# Tuning an antibody against a DUF551 domain-containing protein

An isoleucine in a loop of the target, a DUF551 domain-containing protein, sat between the two chains of the starting antibody Fv and touched side chains from both. The heavy chain also covered the neighboring tyrosine and lysine, while the light chain reached across nearby strands.

Target sequence: MRYTEYHAGKAVIKDKSLLSEAMEKLARYEDAEEKDRLGQWIPCSERLPEDNTDAIICFHNGEITEMRYLGNKIFQGIYKHTTKAIVAWMPLPEPYKEGEDE

Starting Fv: VH: EVQLLESGGGLVQPGGSLRLSCAASGFTFSDSMASWVRQAPGKGLEWVSSIYWDDGSTYYADSVKGRFTISRDNSKNTLYLQMNSLRAEDTAVYYCARVEPYDEFGLNYKIVWGQGTTVTVSS VL: QAVLTQPASLSASPGASASLTCTLRSGGNIAFKPVYWYQQKPGSPPQYLLRYLSDSSKQQGSGVPSRFSGSKDASANAGILLISGLQSEDEADYYCMIFHRGRLVFGGGTKLTVL

Modelled complex:
């Protein structure tokens, strides 16, 4: 169902009675876009994690592991790695917590 | 072949001090983490302390923080553990452990263990 | 602070399989952490067996028989060491380990008895 129409090149709601339904649809699209962004690699050249944050990292050879970002372009494994070796990262997903919803 | 040899263990009274040494042969310590791991009689493995060889940053188990000091000496290729204010609970075999990488990025590695040196804290 | 929990003991018959679990109770998600496994026999230091991150990122220790393998149970947040075709020489203590925030974290160990 289309909720909008164009007046003078601007999208407007077809009928004010549809606004609530349109807002719910927009919220679902915005949620989906956020999930896609959170599932994407962030190049270290674009931005780095916050200091002292655990992240999923990708080495330039494609291997993937969890590692703590210490700041100053340094990731802490058993070796300390720089962004020369680690080219991208993404936030850790939260662990599944059975019973947390209680 | 890489070998690690611990020394400096012995019998000491509670409140006493000991200094453990771990000499490496067949390699030099570099860029990686070196650790002390201990095992009390009949008990499991317990990590004690680590040092990053390059910048000297150190990490300690809560049970030893403030009493033990890890250090390194590049010129002697040796890892140390200074143990002060020793308690009966510190009685263990102390192992020197270092990372041996299989690749240049350190993603694939194993931990090489020494033979252990025994510390007994008893009155 | 990360905590790894292992059962204290496990028994199995020669020729059978043993599945040793290593549960990460705190300190993150095991799925993204390499799990290291060590075997220790009385009077000896621990010996490296294998490392398991995923099926595409794993490593067998030198000379370690292929009947030793690693895996994970994501729903239990656990690493698993599988020993198939058990032999009497497999009777030992088994430890898991992870690296977390500058620390080596060991499980409490499992004593495997082969009867």

All structures and changes in binding here came from computation, and none was checked by experiment. Numbering runs sequentially along each chain, with antibody residues marked heavy or light. Each step was made on the best design so far, which I'll call the working design.

## The strand edge and the heavy-chain rim

Step 1 was light F32S, in CDR-L1, and following it the target was predicted to be bound less well. The phenylalanine had rested against target I56 and P93 and paired backbone to backbone with target E66. Serine still touched I56 and hydrogen bonded to E66, but lost P93 and the backbone pairing. A small polar side chain probably covered this hydrophobic patch poorly, and the starting design stayed.

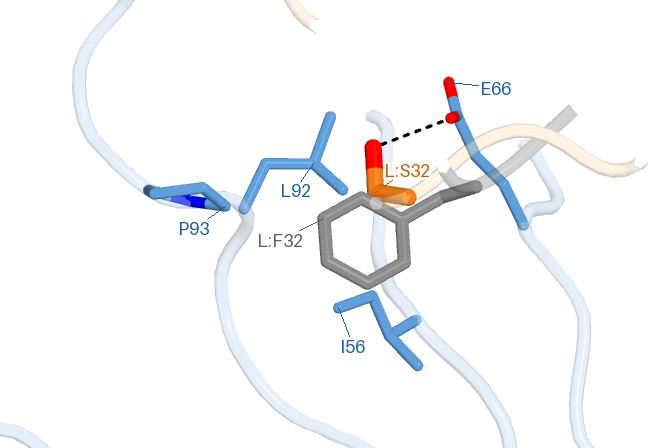
Light F32S near target I56, E66 and P93, with the old side chain gray, the new one orange and target residues blue. These views use one predicted model apiece and draw its polar contacts as dashes; the discussion ignores those that don't recur across predictions.

Step 2 was heavy D31T, in CDR-H1, and all told the variant was predicted to bind about as well. Aspartate had leaned on target Y79, whereas threonine only grazed Y79 and K80. That contact apparently mattered little, and the substitution was not kept.

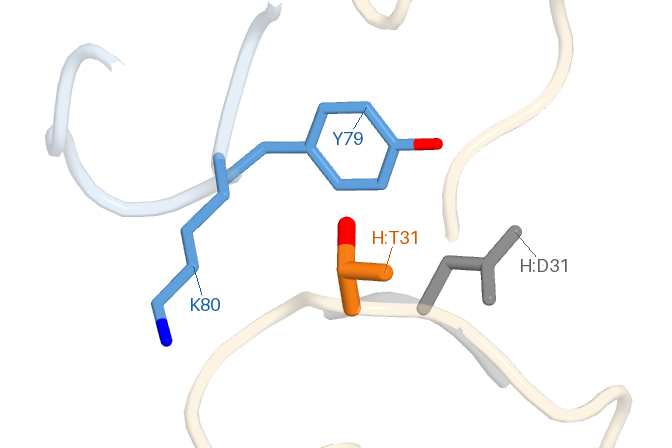
Heavy D31T beside target Y79 and K80.

With heavy F105S in CDR-H3, step 3 ranked alongside the working design in predicted binding. The ring had lain against target H60, and serine found no lasting partner. Light S57 picked up target E63, while a few other contacts dropped away. The ring seemed dispensable, but with no gain it stayed.

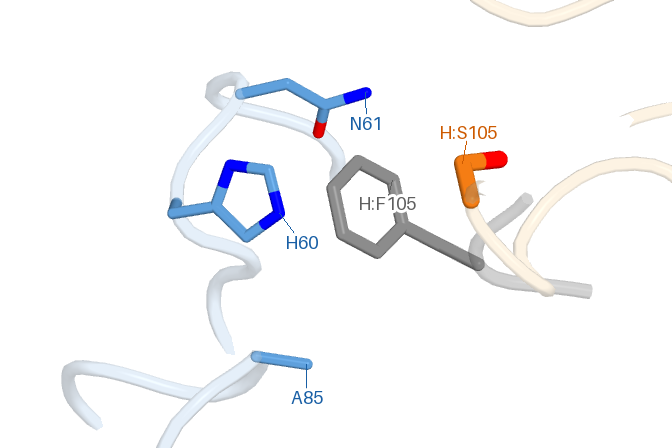
Heavy F105S near target H60, N61 and A85.

Step 4 was heavy G106S, and my read of the prediction was a gain in affinity. Glycine had brushed target Y79, and serine merely skimmed target F59, N61, E63 and H81. The clearer changes lay elsewhere: heavy D54 gained a salt bridge to target K80 and heavy E104 a backbone hydrogen bond to target H81, although heavy S57, Y59 and F105 lost contacts. Replacing a flexible glycine may have favored a different CDR-H3 shape. This became the working design.

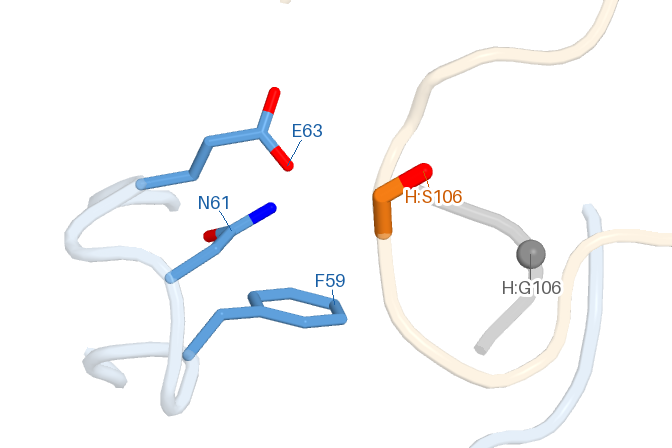
Heavy G106S near target F59, N61 and E63, with the old binder overlaid on the new pose.

## CDR-H2 and the surrounding contact loops

In step 5, with heavy Y52Q in CDR-H2, the computed association was strongly disfavored. Tyrosine had packed against target Q76 and K80 and hydrogen bonded to the backbone of target G77. Glutamine kept both neighbors and bonded to Q76, but the G77 bond vanished, as did the packing of heavy M33 against target I78. The rigid ring probably helped seat the target loop, and it was retained.

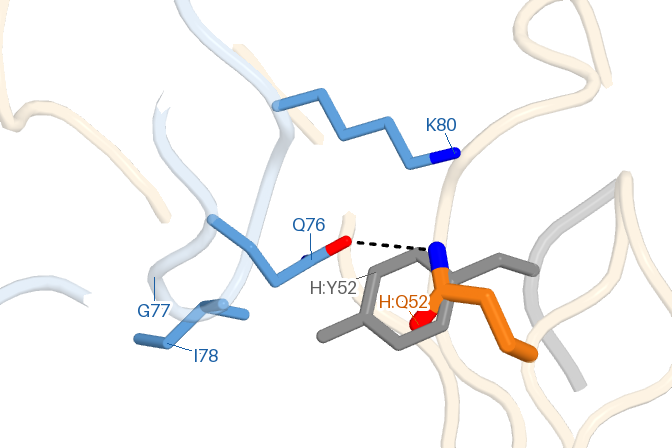
Heavy Y52Q with target Q76, G77, I78 and K80.

Step 6 combined light F32Y, L53I and S57Y, and modeling suggested that the binder lost affinity. Light Y32 reproduced the phenylalanine's contacts, and light position 53 remained marginal. Light Y57 traded serine's hydrogen bond to target E63 for one to the backbone of target N61. These contacts revealed no clear culprit, and the set was dropped.

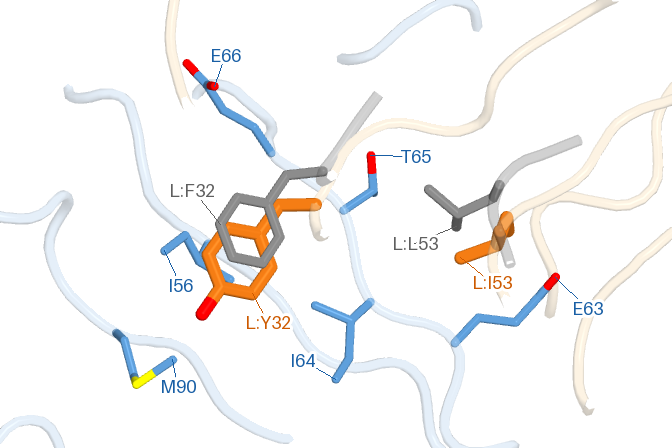
Light F32Y and L53I near target I56 and E63 through E66.

Following heavy S32M, Y52N and D54I in step 7, the target was expected to be bound far less well. The original residues had engaged target Q76, G77, Y79 and K80, including a salt bridge to the lysine. The variant could not be placed reliably, so its contacts were unknown. Losing heavy Y52 was a plausible cause given step 5, but all three substitutions were discarded without being separated.

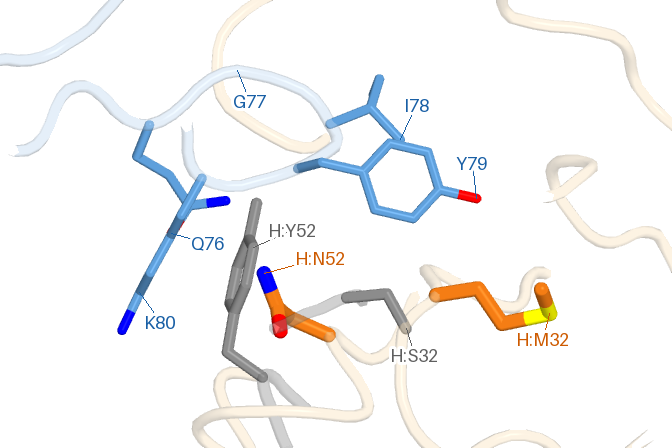
Heavy Y52N and S32M beside target Q76 through K80.

Step 8 was heavy D55P, and overall this variant was computed to bind much like the working design. Proline gave up a salt bridge to target K80 and made no stable contact itself. Heavy D54 still paired with that lysine and heavy S57 gained a hydrogen bond to it, which may have compensated. The aspartate stayed.

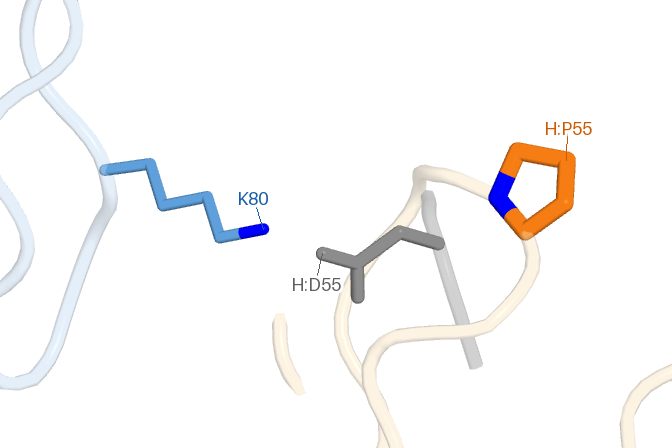
Heavy D55P beside target K80.

## CDR-H3 and the cradle around target I78

With heavy M33P, L107K and Y109P, step 9 fell far below the working design in predicted binding. Heavy M33 and Y109 had packed around target I78, and heavy L107 against target F59, E63 and T65. No trustworthy pose emerged. Proline lacks an amide hydrogen and could have disrupted the backbone pairing of heavy M33 with I78, but either other substitution could also have hurt. None was kept.

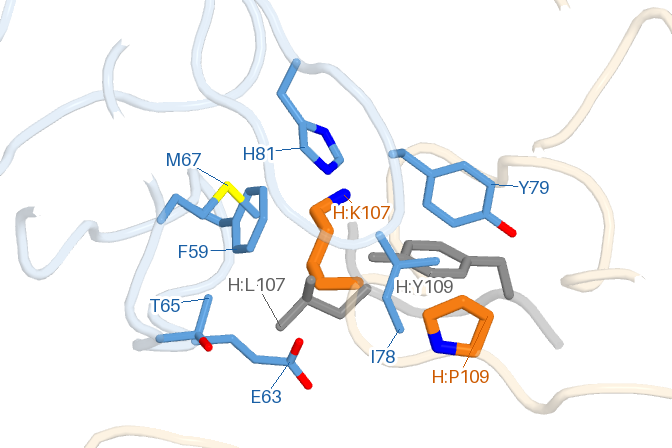
Heavy L107K and Y109P near target F59, E63, T65, I78 and Y79.

Step 10 brought heavy V99L, heavy F105N and light F32M, and I read the prediction as a loss in affinity. Leucine kept target I78 and added Y79, asparagine kept target A85 but lost K84, and methionine preserved the backbone bonds but lost target I56. Reduced packing at light position 32 would echo step 1, though it was not isolated here. The working design was unchanged.

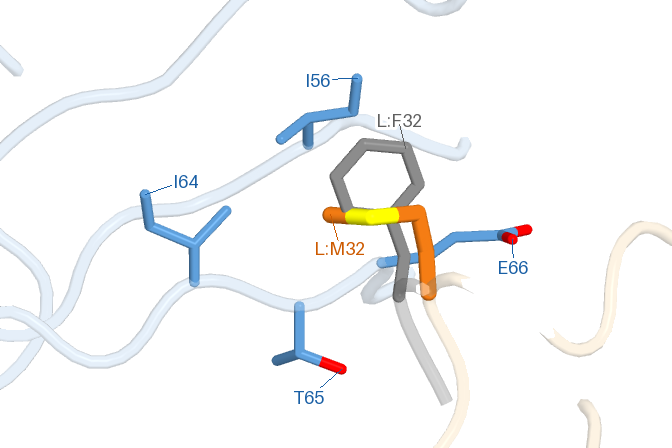
Light F32M with target I56, I64, T65 and E66.

For the binder carrying heavy P101Y in step 11, the modeled association was favored over the working design. Neither residue held a steady contact with the target. Elsewhere, heavy Y59 and light F99 engaged target Q76 and light F32 packed against target E66, while heavy D54 and V99 lost some packing. The effect looked indirect, perhaps from lifting proline's constraint on CDR-H3. The substitution was carried forward.

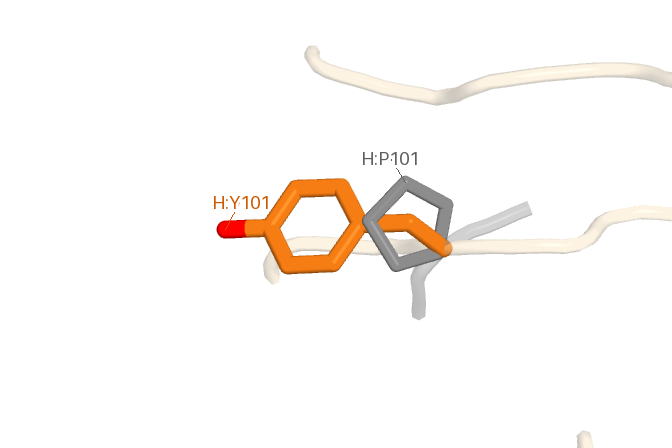
Heavy P101Y, with no target residue close enough to be drawn.

Step 12 combined heavy D31T with light Y36N and F99Y, and modeling suggested that the binder gained affinity. Where aspartate had only brushed target Y79, threonine packed against target K80 and bonded to its backbone. Light N36 gave up the old ring's contact with target I78. Light Y99, in CDR-L3, lost target Q76 but stayed against G77 and I78, adding a hydrogen bond to the G77 backbone, presumably through its hydroxyl. All three entered the working design.

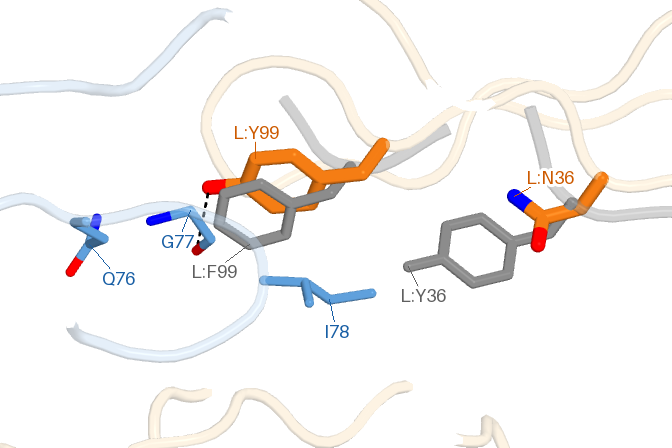
Light F99Y and Y36N around target Q76, G77 and I78.

After the reversion heavy T31D in step 13, the target was predicted to be bound about equally well. The hydrogen bond to target K80 disappeared, leaving only glancing contact with Y79 and K80. This agreed with step 2 and pointed to the light-chain pair as the source of the previous gain. Threonine stayed.

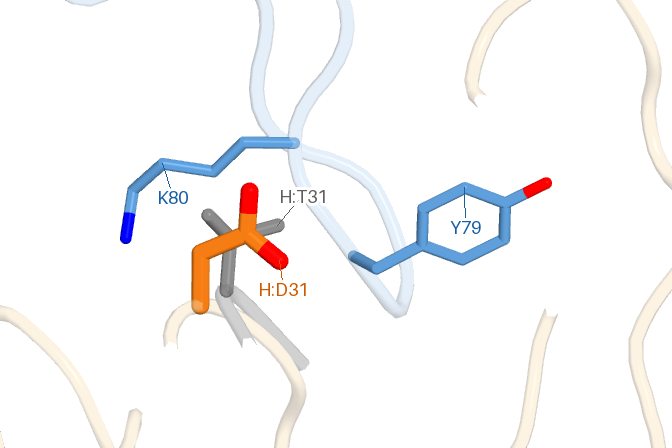
Heavy T31D beside target Y79 and K80.

## The CDR-H3 tip and CDR-L3

Step 14 was heavy L107T with light Y99F and R101S, and all told the variant was predicted to bind far more weakly. Threonine still touched target F59 and T65 and hydrogen bonded to E63, but no longer packed against that glutamate. Light F99 lost the bond to target G77. Light S101 exchanged salt bridges with target D54 and E66 for a hydrogen bond to target R68. Any of these losses could have contributed, and the set was dropped.

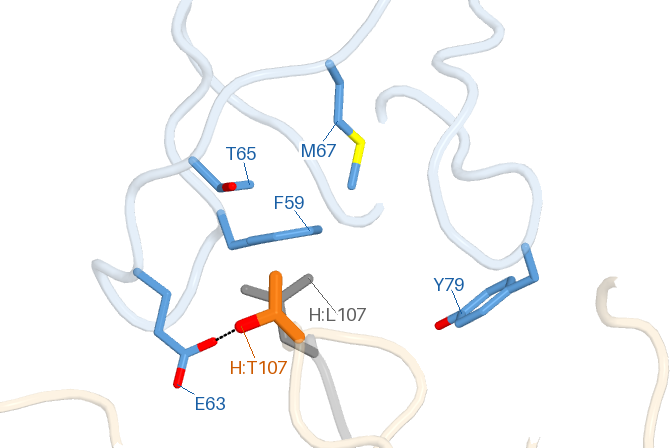
Heavy L107T among target F59, E63, T65, M67 and Y79.

With heavy Y101N, heavy F105L and light R101T, step 15 likely ranked level with the working design in modeled binding. Asparagine lost the contact that heavy Y101 had by then made with target Y79, leucine kept target K84 and A85, and threonine lost the arginine's salt bridges. Unless opposing effects canceled, neither that tyrosine nor those bridges were essential, which shifted suspicion in step 14 toward heavy L107T or light Y99F. The set was not adopted.

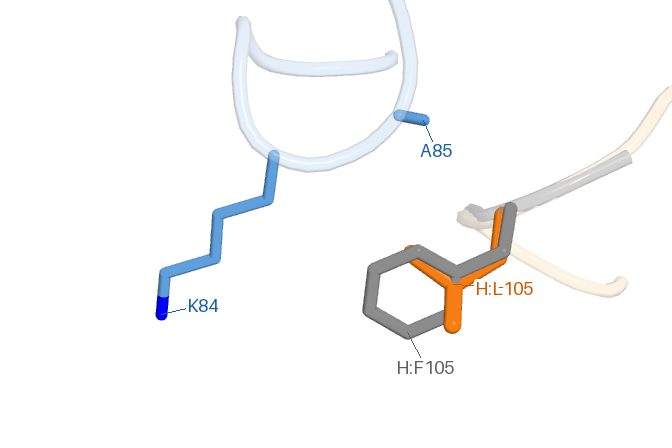
Heavy F105L beside target K84 and A85.

## The interface as a whole

The best design came from step 12 and was predicted to bind far better than the start. It carried heavy D31T, P101Y and G106S, plus light Y36N and F99Y.

Final Fv: VH: EVQLLESGGGLVQPGGSLRLSCAASGFTFSTSMASWVRQAPGKGLEWVSSIYWDDGSTYYADSVKGRFTISRDNSKNTLYLQMNSLRAEDTAVYYCARVEYYDEFSLNYKIVWGQGTTVTVSS VL: QAVLTQPASLSASPGASASLTCTLRSGGNIAFKPVNWYQQKPGSPPQYLLRYLSDSSKQQGSGVPSRFSGSKDASANAGILLISGLQSEDEADYYCMIYHRGRLVFGGGTKLTVL

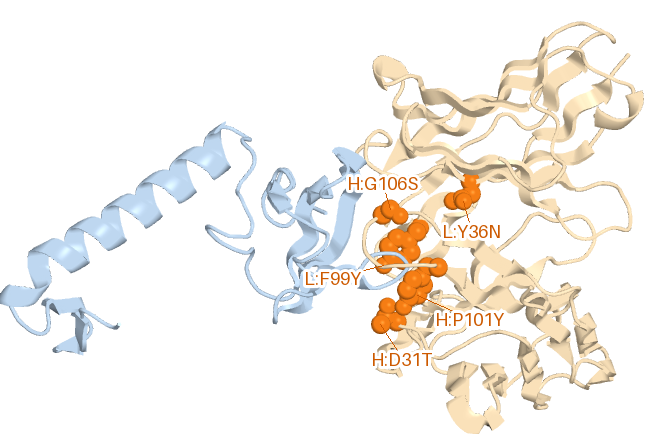
The final complex, with the target pale blue, the binder pale orange and the side chains that differ from the start as orange spheres.

The predictions favored hydrophobic packing around target I78, backed by hydrogen bonds to the loop's backbone. Heavy Y52 had the clearest support, and light Y99, which gained only in company, bonded to the same target G77. On the strands, phenylalanine was favored at light position 32. The best design also kept hydrophobic heavy M33, L107 and Y109, though these were changed only in groups, and acidic side chains near target K80.

In CDR-H3, the predictions preferred serine to glycine at heavy 106 and tyrosine to proline at heavy 101, possibly for loop shape, while heavy positions 31, 55 and 105 tolerated the substitutions tried. They argued against swapping heavy Y52 or light F32 for smaller polar residues and, less certainly, against prolines in the cradle around target I78 or polar replacements for heavy L107.